A cysteine lies on one of the β-strands of this site, in a patch that mixes isoleucines with polar and acidic side chains. It belongs to TsaE, a tRNA threonylcarbamoyladenosine biosynthesis protein from Actinomycetota, and the binder is a nanobody. Every structure and binding outcome here is computed, and nothing has been measured.

Target sequence: MHLEILSESPGMTIELGKNFSKILTGGDIIIFSGELGGGKTTFISGLAGGLGVRENLSSPSFTILNQYQAGKLKLVHIDFYRLDGIDEFDNIGLDDHIYDSSSVICIEWGEKIQEYIKKDYLNICFNYIIEDGDSINKRIITFNSSNSYWDKKLAKLKKVLARVDIKYI

Starting nanobody: QVQLQESGGGLVQPGGSLRLSCAASGTISRFYQMGWYRQAPGKERELVASIVGEDFTNYAESVEGRFTISRDNVKNTLYLQMNSLKPEDTAMYYCRDFSRLSWGQGTQVTVSS

Predicted starting complex, target first:
């Protein structure tokens, strides 16, 4: 299943992340793809706010992994931008987080490790708009599922987005 | 300004194969996410396949196992290998650069006995 949303601003990207959090449950894995500065961390900060994370969220590009308490859930935010080898996956204990049913896992640059993730995951991709005019703040954000688990969750997301007048294709 | 040119469509018998190509021209841009859409007469445009980077791919359920999306970032070209073609695959096929809102002209695929 595939959803496409035009985000007109960073504020809309945050709002989209917040609404997306409404369909999340423990054990969910989301891989975030797209160019640097494309809105991945902005969306995840909205998602974190929607889960009840009280801290300011920042990209863990330097620390690799940050954890946040989100009520009974734990938000695990991982950034593989600087990582090129499988040995670094073992160093961060990725398997311990993936199989933790109380964790929601957000992985920036997660396409680098997609082969090593044995559970169903969702891909969210962020695309700059490179057309003329007022497009510098615009993004095409796609939600890409290749499994029945996330197909069902994206169907719920469609209902959530319709209630707040966020248009999707 | 990037322009997309689709090619490789045509008439083919059921069970046959086609390879679609999409060449990008114009200003240098990053094609981080690209895809193939199709539109049959009287139907809405639908995503067939998408690719992120070189090998992170997603497929519509109706084409999974039969179609393969790939890209050559040196040639700046996107491909769709279509195998085991069915009459229901008949459509205009469009290359999509997700960094743009505009569409190309498309290439017609017709599967008919």
């Amino acid at each position: 299943m595939h959803l496409e949303i035009l985000s007109e601003s960073p504020g809309m990207t945050i709002e989209l992340g917040k609404n997306f959090s409404k369909i999340l449950t423990g054990g969910d894995i989301i891989i975030f793809s797209g160019e640097l500065g494309g809105g991945k961390t902005t969306f995840i900060s909205g998602l974190a706010g929607g889960l009840g994370v009280r801290e300011n969220l920042s990209s863990p590009s330097f620390t690799i992994l940050n954890q946040y308490q989100a009520g009974k859930l734990k938000l695990v935010h991982i950034d593989f931008y600087r990582l090129d080898g499988i040995d670094e996956f073992d160093n961060i204990g990725l398997d311990d987080h993936i199989y933790d049913s109380s964790s929601v896992i957000c992985i920036e640059w997660g396409e680098k490790i997609q082969e090593y993730i044995k559970k169903d995951y969702l891909n969210i991709c962020f695309n700059y708009i490179i057309e003329d005019g007022d497009s510098i703040n615009k993004r095409i954000i796609t939600f890409n599922s290749s499994n029945s688990y996330w197909d069902k969750k994206l169907a719920k997301l469609k209902k959530v987005l319709a209630r707040v007048d966020i248009k999707y294709i | 300004q990037v322009q997309l040119q689709e090619s490789g469509g045509g008439l083919v018998q059921p069970g046959g194969s086609l390879r679609l190509s999409c060449a990008a021209s114009g200003t240098i841009s990053r094609f981080y996410q690209m895809g193939w859409y199709r539109q049959a007469p009287g139907k809405e445009r639908e995503l067939v396949a998408s690719i992120v980077g070189e090998d992170f791919t997603n497929y519509a359920e109706s084409v999974e196992g039969r179609f393969t999306i790939s890209r050559d970032n040196v040639k700046n070209t996107l491909y769709l290998q279509m195998n085991s073609l069915k009459p229901e695959d008949t459509a205009m096929y469009y290359c999509r650069d997700f960094s743009r809102l505009s569409w190309g002209q498309g290439t017609q695929v017709t599967v008919s006995s």

Numbering runs sequentially along each chain, without an antibody numbering scheme. Substitutions are always in the binder, and each trial is compared with the current lead, initially the starting nanobody.

## Trial 1: F56Q/L101K

Should we expect F56Q/L101K to change binding? Yes, the prediction is much worse. In the lead, CDR2's F56 rests against the target's E111, Q114, Y121 and N123, while CDR3's L101 meets target I140. Both become polar, plausibly sacrificing hydrophobic contact, but the variant has no reliable pose to inspect.

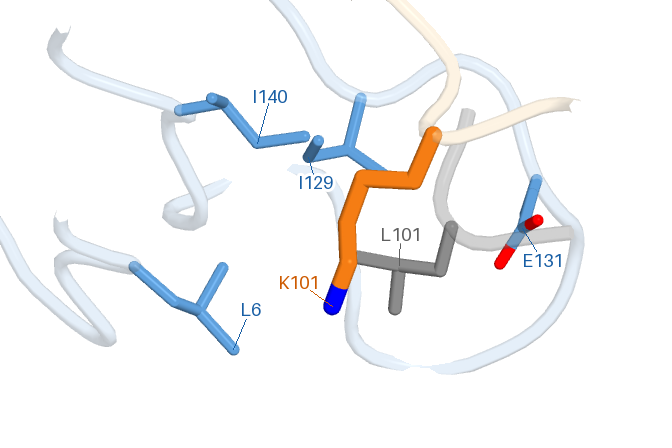
L101K overlaid on the lead's pose near target I129, E131 and I140, with the old side chain gray, the new one orange and target residues blue. The close-ups each come from a single predicted structure, whose polar contacts are dashed; the description keeps to bonds found in a majority of the models.

## Trial 2: S29E/N58D/S99E/R100L

If the binder carried S29E/N58D/S99E/R100L, would binding get stronger? No, it is predicted to weaken sharply. The lead's N58 touches target N144, and its S99 and R100 lie against target I130. Adding acids and removing an arginine may be costly near a glutamate-rich surface, though no dependable complex emerges to show it.

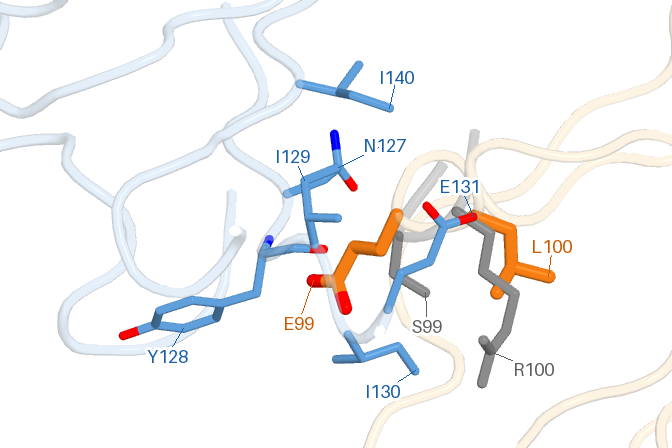
S99E and R100L overlaid on the lead's pose beside target N127, I130 and E131.

## Trial 3: S29N/R30N/Q33L/L101F

Is S29N/R30N/Q33L/L101F harmful or helpful? Very harmful, by prediction, and the binder's placement becomes uncertain. In CDR1, S29 and R30 have no steady partners, but Q33 hydrogen bonds to target N127 and T142. Leucine's side chain cannot do that, and phenylalanine may crowd position 101. Either could contribute.

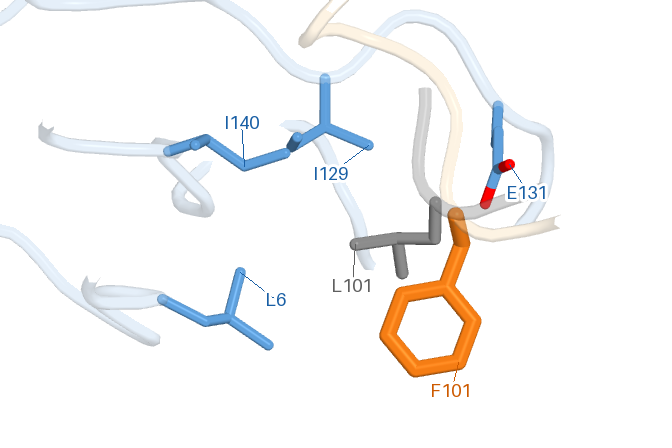
L101F overlaid on the lead's pose near target L6, I129, E131 and I140.

## Trial 4: N58G/F98L/S99L/R100K

If we swap in N58G/F98L/S99L/R100K, does the binder hold on differently? Yes, its modelled grip is far poorer, with no convincing pose. The lead's F98 spreads over target H2, N127 and T142, while S99 makes a backbone-to-backbone hydrogen bond with target I130. Shrinking one and enlarging the other may unsettle CDR3, though their effects cannot be separated from the rest.

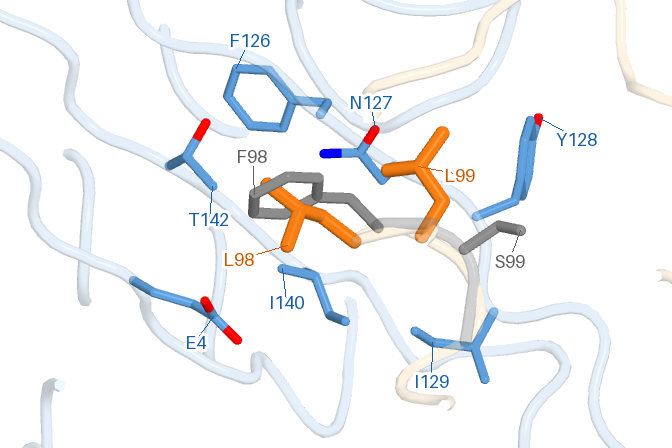
F98L and S99L overlaid on the lead's pose near target N127, I140 and T142.

## Trial 5: V52T/E54D/F56R/R100Y

Does V52T/E54D/F56R/R100Y bring stronger binding? No, predicted binding falls steeply. The lead's V52 sits on the target's cysteine, C125, and F56 covers the neighboring patch. Making both more polar could spoil this CDR2 contact, but without a trustworthy pose that remains an inference.

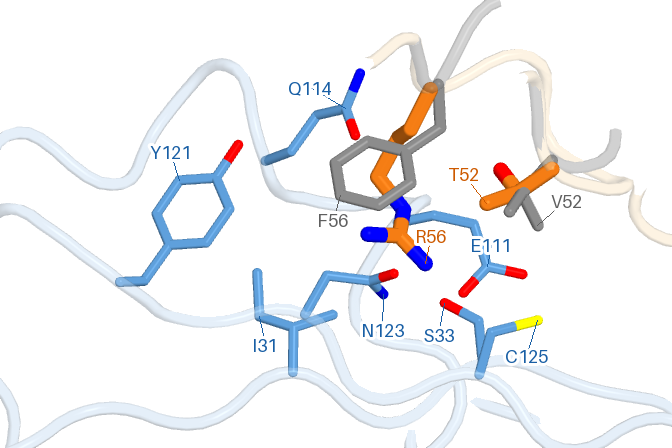
V52T and F56R overlaid on the lead's pose near target E111, Y121, N123 and C125.

## Trial 6: R96Y/S102N

Should we expect R96Y/S102N to leave binding intact? No, the predicted change is greatly for the worse, and no clear binding mode survives. R96 forms a salt bridge with target E4, which uncharged tyrosine cannot replace. S102 hydrogen bonds to target E131 through its backbone, so its substitution is harder to judge.

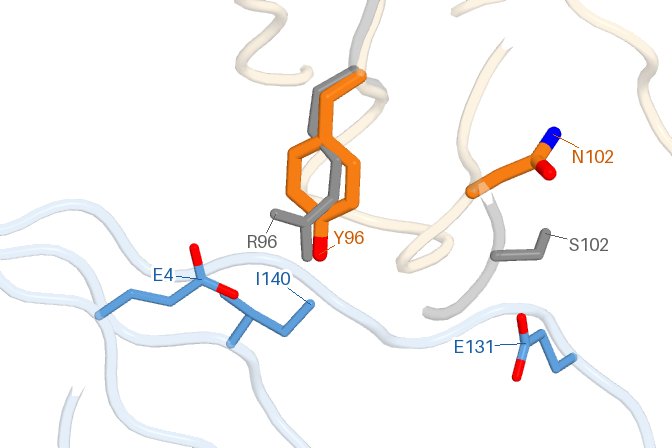
R96Y and S102N overlaid on the lead's pose beside target E4, E131 and I140.

## Trial 7: R30P/Y32F/S99T/R100S

Would a binder carrying R30P/Y32F/S99T/R100S bind more strongly? No, it is expected to bind more weakly. F32 keeps the tyrosine's contact with target E35 and adds I130, and T99 preserves the backbone bond to I130. However, S100 gives up I130 and only grazes target I140, while S102 loses its backbone bond to E131. A looser CDR3 may explain the decline.

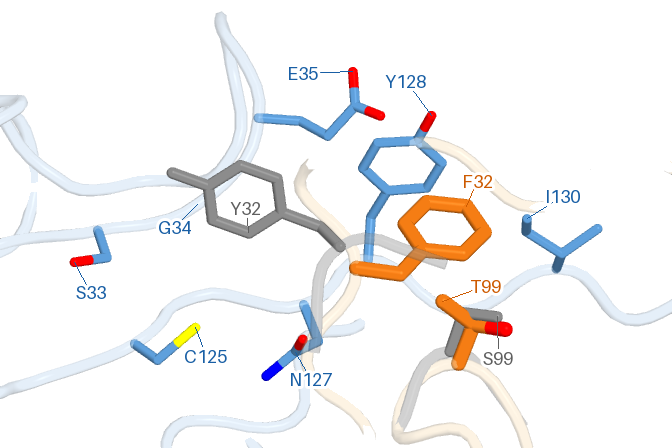
Y32F and S99T beside target E35, N127 and I130.

## Trial 8: F98K/L101T

Does F98K/L101T help or harm the complex? The prediction shows severe harm and no credible pose. F98 and L101 normally lay nonpolar surface against the target's strands, around T142 and I140. A charged lysine and a small threonine are probably poor replacements for that cover.

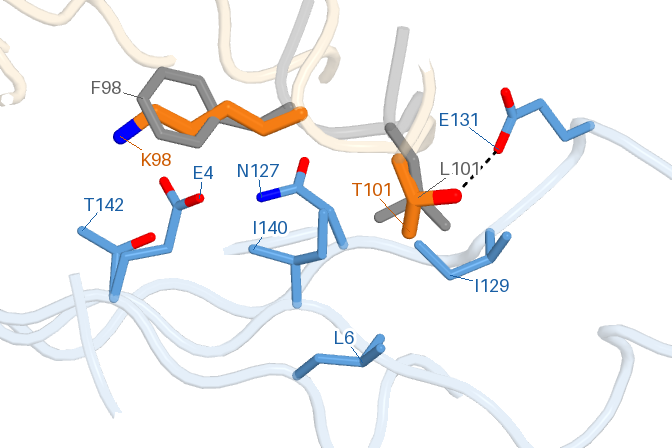
F98K and L101T near target E4, N127, I140 and T142.

## Trial 9: Y32N/R100L

With Y32N/R100L swapped in, does the binder hold on any differently? Yes, it is predicted to hold on better, and this becomes the current lead. Position 32 leaves target E35 and merely brushes N127 and Y128. L100 keeps contact with target I130, a natural partner for leucine, and extends to E131.

Elsewhere, binder F31 gains target G34 and F98 gains E4, while Q33 leaves C125. The smaller residue at 32 may let CDR1 settle differently, but neither substitution can claim the gain alone. R100L also appears in trial 2, so it evidently does not guarantee improvement.

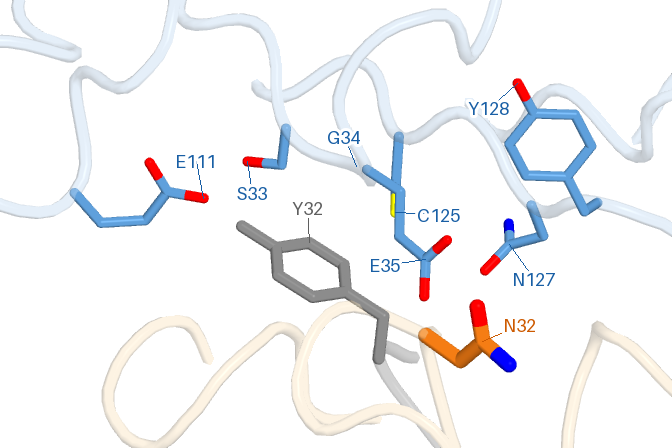
Y32N near target G34, E35, N127 and Y128.

## Trial 10: R96K/S102F

Does R96K/S102F bind more strongly than the current lead? No, computed binding is far weaker, with no settled pose. Lysine keeps the positive charge facing target E4 but lacks arginine's reach and broad hydrogen-bonding group. Phenylalanine adds bulk and removes the serine hydroxyl that now bonds to target E131. Either change could be responsible.

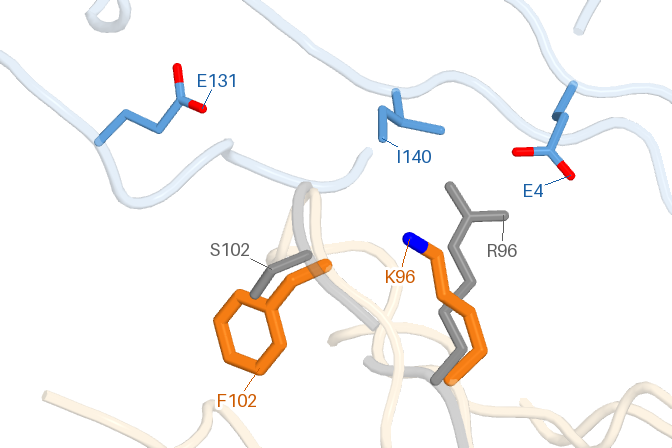
R96K and S102F beside target E4, E131 and I140.

## Trial 11: Q33M/D55L/F56L/F98W

Should we expect Q33M/D55L/F56L/F98W to change binding? Yes, for the better according to the prediction, and it takes over as the current lead. W98 retains the phenylalanine's contacts with target H2, N127 and T142, reaches I140, and hydrogen bonds to E4, as its ring NH allows. M33 trades glutamine's hydrogen bonds to target T142 and N144 for packing against H2, T142 and N144, keeping its backbone bond to N127.

In CDR2, L56 keeps target N123 and exchanges Y121 and N144 for I31, E111 and Q114. Position 55 remains peripheral, though it sheds a negative charge near target E111. Closer nonpolar packing is a plausible reason for the gain, which belongs to the substitutions as a group.

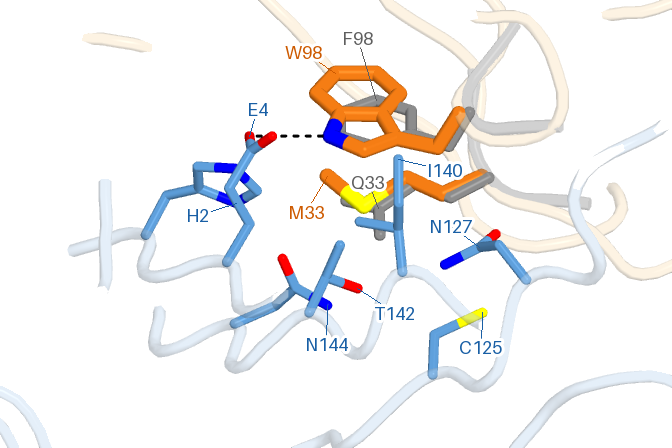
Q33M and F98W against target H2, E4, N127, I140 and T142.

## Trial 12: S29F/N32H/M33L/S99V

If the binder carried S29F/N32H/M33L/S99V, would its binding strengthen? No, it is predicted to drop heavily, leaving the pose unresolved. S29 now hydrogen bonds to target E35, which phenylalanine's side chain cannot do. Branched leucine may also fit less well than methionine among target H2, T142 and N144. That agrees with trial 3, although neither trial isolates position 33.

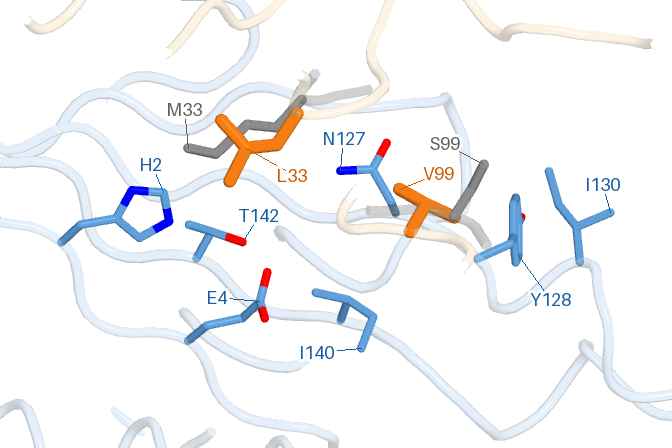
M33L and S99V near target H2, N127, I130 and T142.

## Trial 13: L55I/N58A

Is L55I/N58A helpful or harmful? Harmful, in the model. Position 55 moves from skimming target E111 to resting on Q114, while alanine loses N58's faint contacts with target N144, S145 and S146. These small shifts do not clearly explain the decline.

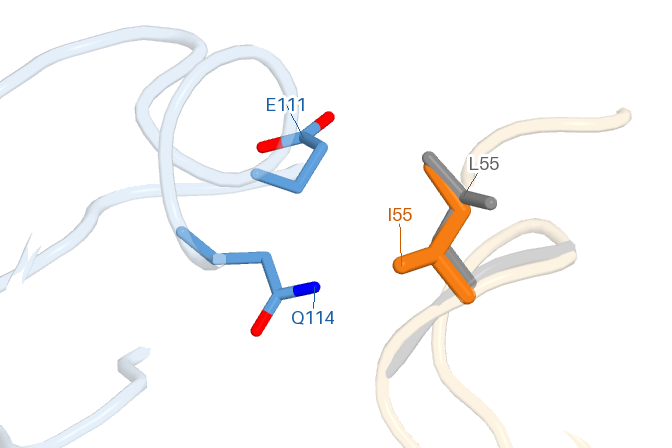
L55I beside target E111 and Q114.

## Trial 14: F31V/L55M/L56I/S99D

If we swap in F31V/L55M/L56I/S99D, does the hold change? Yes, the predicted hold is much weaker, and no firm pose is found. The lead's F31 covers target G34, E35 and W109, a span valine is unlikely to match. Isoleucine also reshapes the contact at 56, and aspartate puts a charge beside target I130, so several causes are possible.

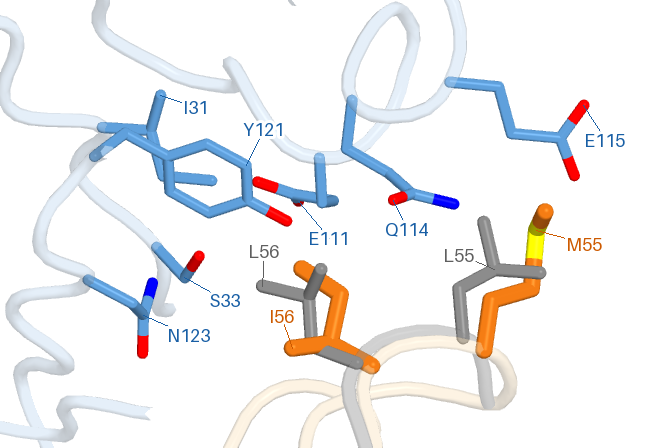
L55M and L56I overlaid on the lead's pose near target I31, E111, Q114 and N123.

## Trial 15: V52P/W98F

Does V52P/W98F produce stronger binding? No, predicted binding weakens. P52 keeps target C125 and adds N123, N144 and a backbone bond to S33, but L56 loses target I31. Returning to phenylalanine at 98 forfeits the contact with target I140 and the hydrogen bond to E4. This supports a role for tryptophan, though proline may share the blame.

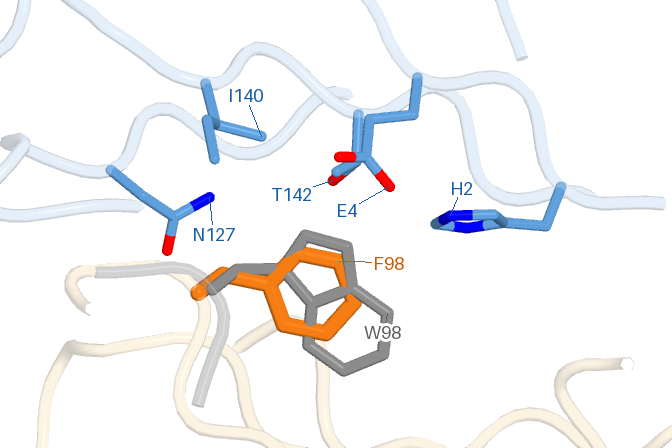
W98F against target H2, E4, N127, I140 and T142.

## Trial 16: F31Y/V52T

Should we expect F31Y/V52T to leave binding intact? No, the computed result is worse. Y31 keeps target E35 and W109 but loses G34, and T52 moves from target C125 to S33. Binder E54 gains contacts with target S33 and G34, and M33 picks up C125 while losing H2. S29 also lets go of target E35. The added hydroxyls seem to favor a shifted, less effective fit.

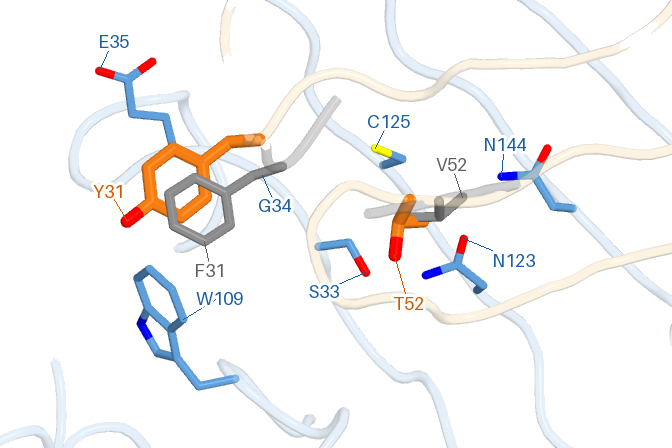
F31Y and V52T near target S33, G34, E35, W109 and C125.

## What this target wants

The best design comes from trial 11 and carries Y32N/Q33M/D55L/F56L/F98W/R100L. Its modelled interface is confident, and its predicted binding is far better than that of the starting nanobody.

Final sequence: QVQLQESGGGLVQPGGSLRLSCAASGTISRFNMMGWYRQAPGKERELVASIVGELLTNYAESVEGRFTISRDNVKNTLYLQMNSLKPEDTAMYYCRDWSLLSWGQGTQVTVSS

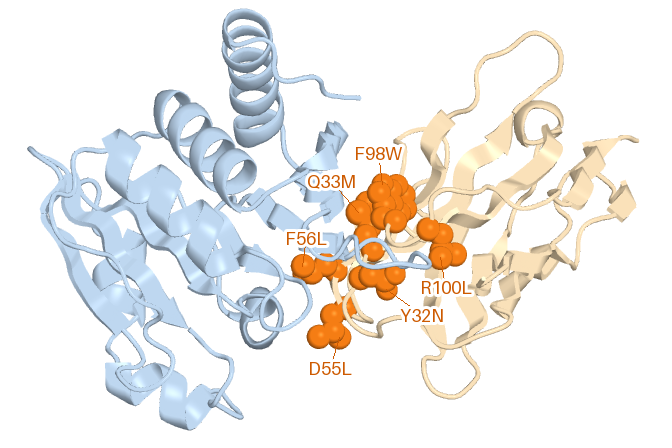
The final complex, with the target pale blue, the binder pale orange and side chains that differ from the start as orange spheres.

The predictions favor a largely nonpolar binder surface with well-placed polar anchors. In CDR3, that means arginine at 96 for target E4, tryptophan at 98 to span the strands and bond to E4, a small serine at 99 with its backbone paired to I130, and leucines at 100 and 101 along target I129 to E131.

In CDR1, they favor serine at 29 for target E35, phenylalanine at 31 against G34 and W109, a small asparagine at 32, and flexible methionine at 33 over T142. CDR2 supplies valine at 52 for the target's cysteine and leucine at 56 for the patch around I31, while framework L47 rests on target H2.

The predictions discourage replacing R96, adding charge or bulk at 99, shrinking the aromatics at 31 and 98, and putting polar side chains at 52, 56 or 101. Because every trial changes several residues, these preferences are inferred from combinations and remain uncertain for any single position.